Mutating a minibinder against a Vibrio transcription activator

Our target was the effector binding domain of a bacterial transcription activator from Vibrio: MEPDIIHLPVMKFAGCREALDLHSGNLSEVQQAWYRFFHLDSGLLKHKVRNNQFWGVTSEIDSIPHTYMAGCQVAEYDLNLSTHGIETFETRAQQFARFEHRGHVDNMGETICQAFEWLKQSDFELEDTYILEMYDERCDSDYQESYVVELYFPVQHTNRG

We started from this 84-residue minibinder: SKRNARNLELYYTAIYFGGEGVLDFLSSMDSDELDELIEDNEEEIRSLLIELHETNPKYADLDPDEIESMDIDDLIEMVKSVLN

Nothing here was measured: every structure and every effect on binding came from a prediction model.

The binder's first helix supplied most of the starting interface. Its L8 and Y12 lay against target strands around T58 and I131, while its E9, Y16 and F17 faced a target helix running from M108 to K120. Binder L10, Y11 and A14, together with the third helix, gathered around a target loop carrying L22 and H23.

Round 1. We began with L to I at position 8, E to Q at position 9 and I to K at position 45. Predicted binding was much weaker. The model could not place this variant reliably, so its contacts were unknown. Binder L8 had nestled among target T58, L126 and I131, E9 had formed a salt bridge with target K120, and I45 had touched target L22. Altered shape, lost charge or a lysine beside a greasy residue could each have been responsible.

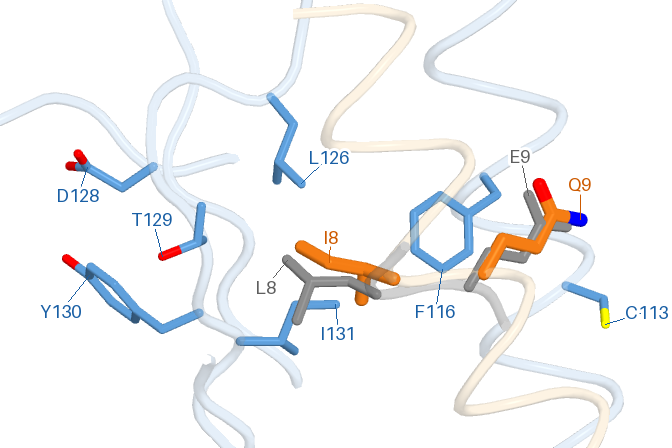
Binder mutations L8I and E9Q near target F116, L126 and I131, with old side chains gray, new ones orange and target residues blue. Throughout, dashed lines are the polar contacts of just the one model drawn; the text follows the consensus of the predictions, so the two can differ.

Round 2. Next came L to F at position 10 and Y to F at position 11, which were expected to reduce affinity sharply. Binder F10 lost the leucine's hold on target L22. F11 stayed in the target loop but traded D21 for T58, and binder Y12 lost its hydrogen bond to target E133. The helix may have shifted to accommodate the changes.

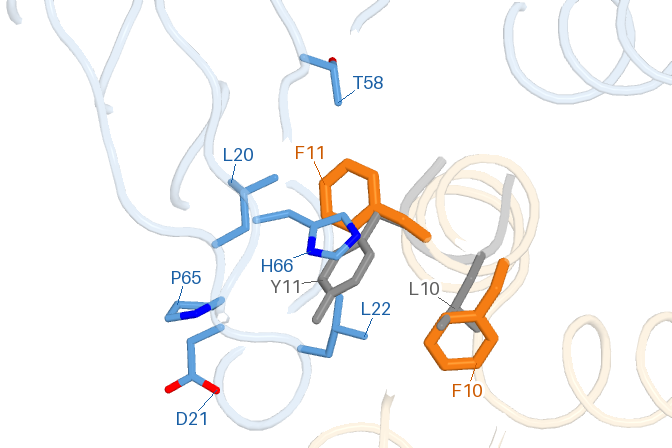
Binder mutations L10F and Y11F beside target L20, D21, L22 and H66.

Round 3. With L to W at position 10, Y to I at position 11 and E to N at position 51, predicted binding became far weaker. The tryptophan only grazed target L22, and the smaller I11 no longer reached target L20 or D21. Binder N51 still met target H23, but binder E44 and L48 lost target L22, suggesting a generally looser grip on the loop.

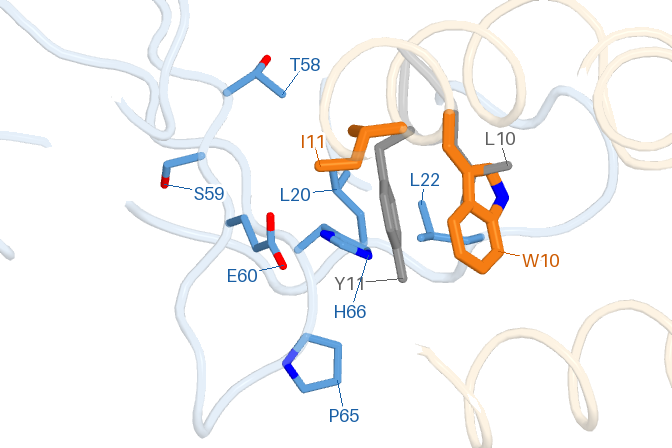
Binder mutations L10W and Y11I near target L20, L22 and H66.

Round 4. Changing L to F at position 8 and Y to V at position 16 was expected to reduce affinity greatly. No dependable arrangement of the complex emerged. A ring may have crowded the leucine's niche by target I131, while valine would offer much less surface than tyrosine to target M108, G109 and I112.

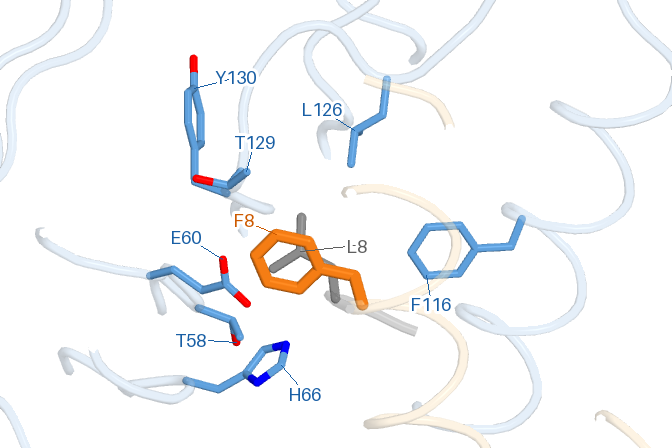
Binder mutation L8F among target T58, L126, T129 and Y130.

Round 5. We then tried L to A at position 10 and Y to W at position 12, and predicted binding was again much weaker. Alanine scarcely reached target L22. Binder W12 added contact with target F116 but lacked the tyrosine's hydrogen bonds to target T58 and E133. Lost packing at one position or excess bulk at the other could have explained the result.

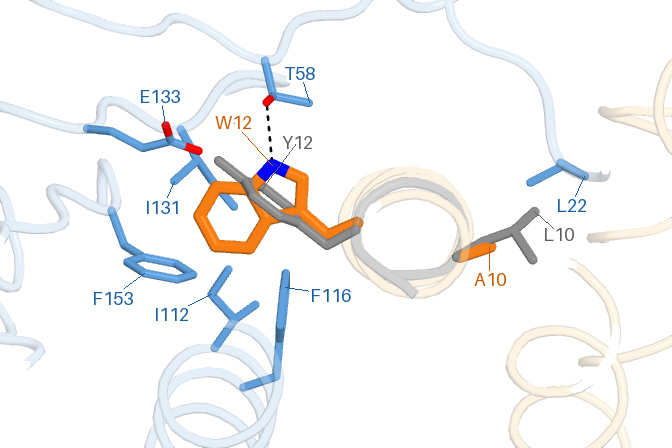
Binder mutations L10A and Y12W with target L22, T58, F116 and E133.

Round 6. The mutations were Y to E at position 16, I to S at position 45 and L to M at position 48. Together they were expected to reduce affinity substantially. The binder's placement became uncertain. Glutamate brought charge to a position that had faced hydrophobic target M108 and I112, and the other changes altered side chains that had cradled target L22.

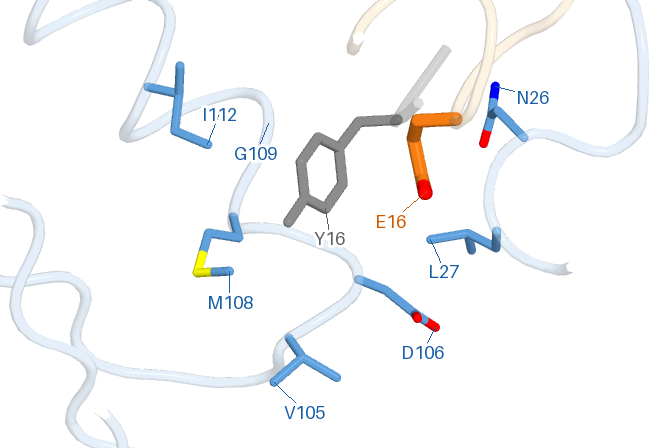
Binder mutation Y16E, laid onto the earlier design's pose, near target M108, G109 and I112.

Round 7. After I to R at position 15 and S to D at position 47, predicted binding was stronger. The isoleucine had touched target L20 and N26. Arginine reached target L27, V30 and Y68, hydrogen-bonded to N26 and T58, and formed a salt bridge with E133. Its long chain and charged tip seemed suited to this mixed surface, although binder D47 also made fuller contact with target H23 and may have contributed. Both mutations were carried forward in the new best design so far.

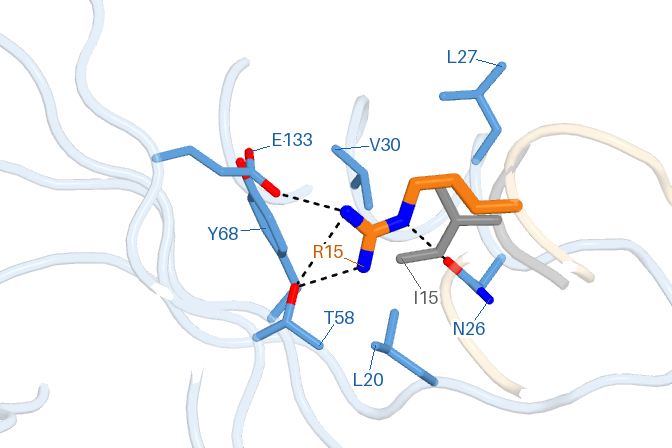
Binder mutation I15R among target N26, V30, T58, Y68 and E133.

Round 8. On that design we made E to R at position 9, F to L at position 17 and D to S at position 47. Predicted binding was far weaker. Binder R9 exchanged the salt bridge with target K120 for one with E117, L17 lost the ring's contact with target C113, and S47 still touched target H23. The replacement charge pair apparently did not make up for the other changes.

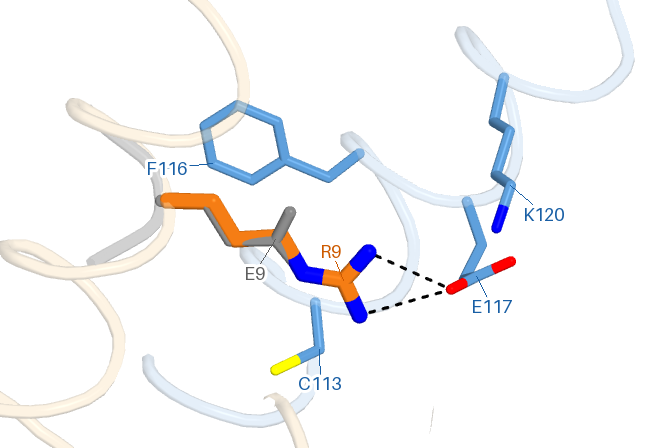
Binder mutation E9R near target F116, E117 and K120.

Round 9. Combining E to D at position 9, Y to E at position 12 and A to F at position 14 was expected to reduce affinity severely. The model found no trustworthy pose. Glutamate at position 12 would sit among hydrophobic target residues and near negative E133. Aspartate might also have fallen short of target K120, and phenylalanine might have crowded target L22.

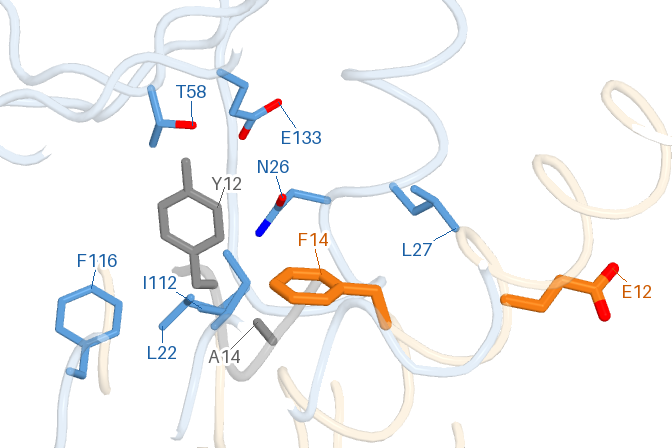
Binder mutations Y12E and A14F, laid onto the earlier design's pose, with target L22, I112, F116 and E133.

Round 10. We made Y to F at position 11 and Y to F at position 12, and predicted binding was essentially unchanged. Both rings kept their packing partners, although position 12 lost its hydrogen bonds to target T58 and E133. The rings thus seemed to matter more than the hydroxyls. This also cast suspicion on F10 in round 2, albeit in a different background. The best design so far kept its tyrosines.

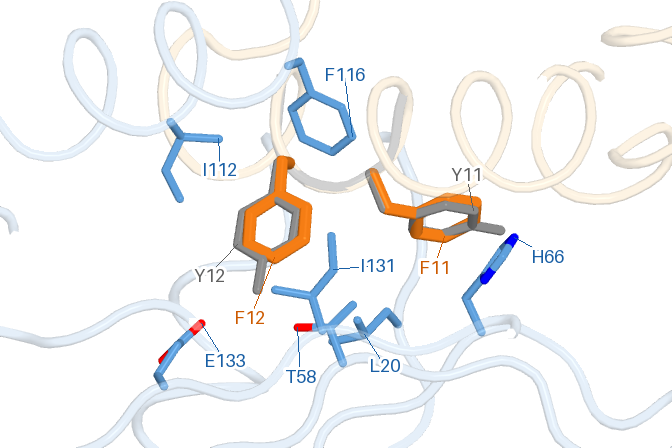
Binder mutations Y11F and Y12F near target L20, T58, H66 and E133.

Round 11. This round brought K to R at position 2, Y to K at position 11 and F to K at position 17, giving much weaker predicted binding. Position 2 made no consistent contact either way. Binder K11 retained only target H66, while K17 left target G109 and C113 and merely brushed E110. Flexible, charged chains were probably poor substitutes for broad rings.

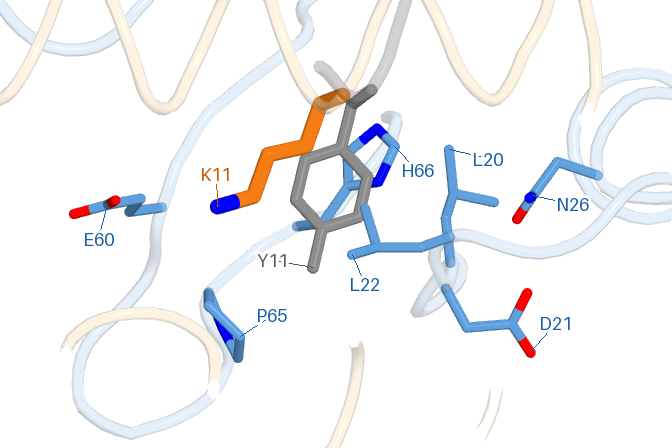
Binder mutation Y11K beside target L20, D21, L22 and H66.

Round 12. Changing E to L at position 9 and E to A at position 51 was expected to reduce affinity. Binder L9 still lay against target F116 but could not pair with K120. A51 kept target H23 but lost a hydrogen bond to the backbone of target S24. Either polar loss could have mattered.

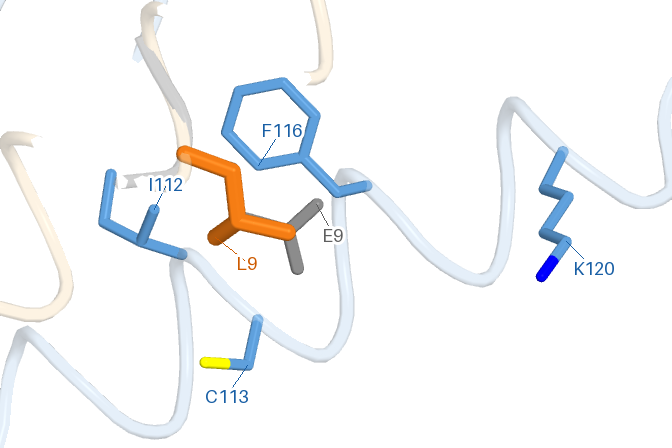
Binder mutation E9L near target F116 and K120.

Round 13. Next were Y to F at position 16, E to D at position 44 and E to I at position 51. Predicted binding came out stronger. Binder F16 kept target M108 and G109 but lost I112, D44 stayed on target L22, and I51 kept target H23 without the S24 hydrogen bond. Binder I45 regained target L22, while binder Y11 and R15 lost hydrogen bonds to target N26. These contacts did not clearly explain the gain, though more hydrophobic surface may have helped. All three mutations joined the best design so far.

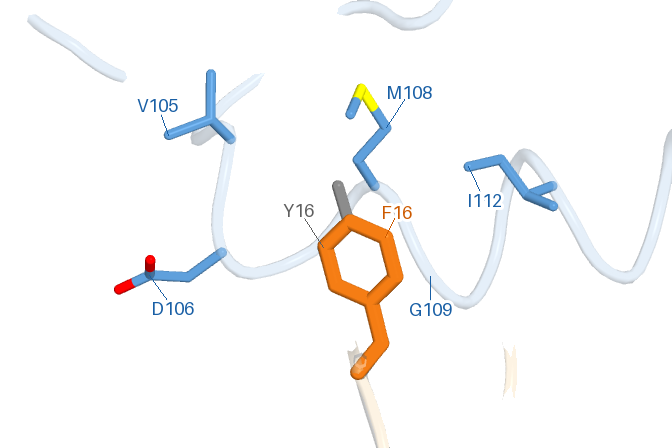
Binder mutation Y16F against target M108, G109 and I112.

Round 14. From there, F to L at position 16 and I to E at position 51 made predicted binding far weaker. Binder L16 gained target I112 but lost M108, and E51 still touched target H23. Since earlier designs had tolerated E51, losing the flat ring over target G109 was the likelier cause, though it was not tested alone.

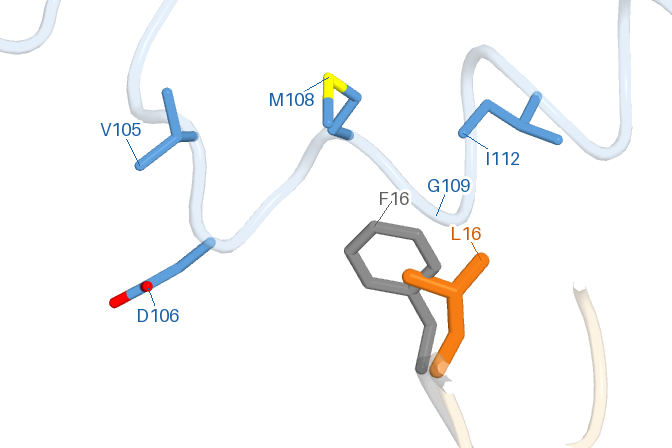
Binder mutation F16L near target M108, G109 and I112.

Round 15. We tried Y to E at position 11 and R to K at position 15, which were expected to reduce affinity markedly. The binder could no longer be positioned with confidence. Glutamate replaced a ring beside target L20, L22 and negative D21. Lysine preserved the positive charge but may not have matched arginine's reach toward target E133.

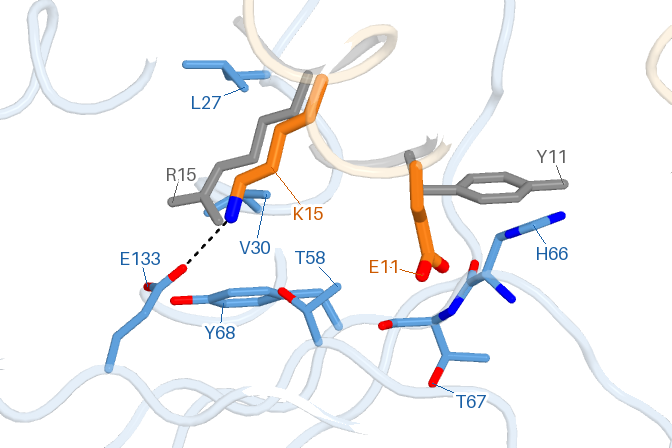
Binder mutations Y11E and R15K with target V30, H66 and E133.

The overall best came from round 13 and differed from the start by carrying R15, F16, D44, D47 and I51. Its modelled interface was confident, and its predicted binding was far stronger than the starting design's.

Its sequence was: SKRNARNLELYYTARFFGGEGVLDFLSSMDSDELDELIEDNEEDIRDLLIILHETNPKYADLDPDEIESMDIDDLIEMVKSVLN

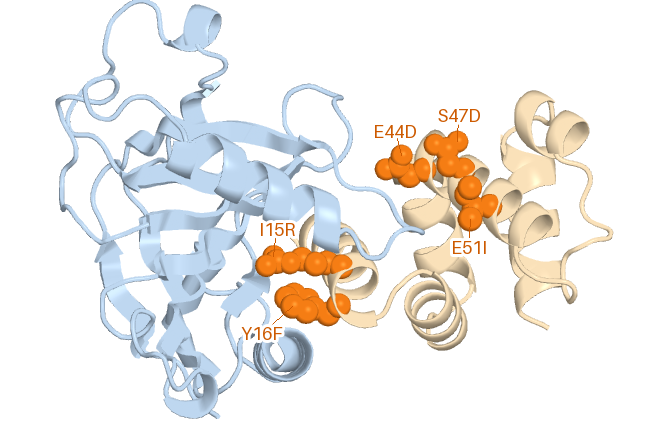
The final complex, with the target pale blue, the binder pale orange and side chains that differ from the start as orange spheres.

What did this target want? Mutations always came in groups, so preferences at single positions remained inferences. The predictions favored a first helix with tyrosine or phenylalanine at binder position 11 for the target's L20 to L22 loop, at 12 for target I112 and I131, and at 16 over target M108 and G109. They also favored keeping binder F17 by target C113, L8 against the target strands, and L10 and a small A14 beside target L22.

Around this core, the favored charges were binder R15 facing target E133 and binder E9 facing target K120. The third helix did best with hydrophobic I45, L48 and I51 around target L22 and H23, alongside D44 and D47. The changes to avoid, on these predictions, were replacing the interface rings with charged or smaller aliphatic side chains, resizing the leucines at positions 8 and 10, and enlarging position 12 to tryptophan.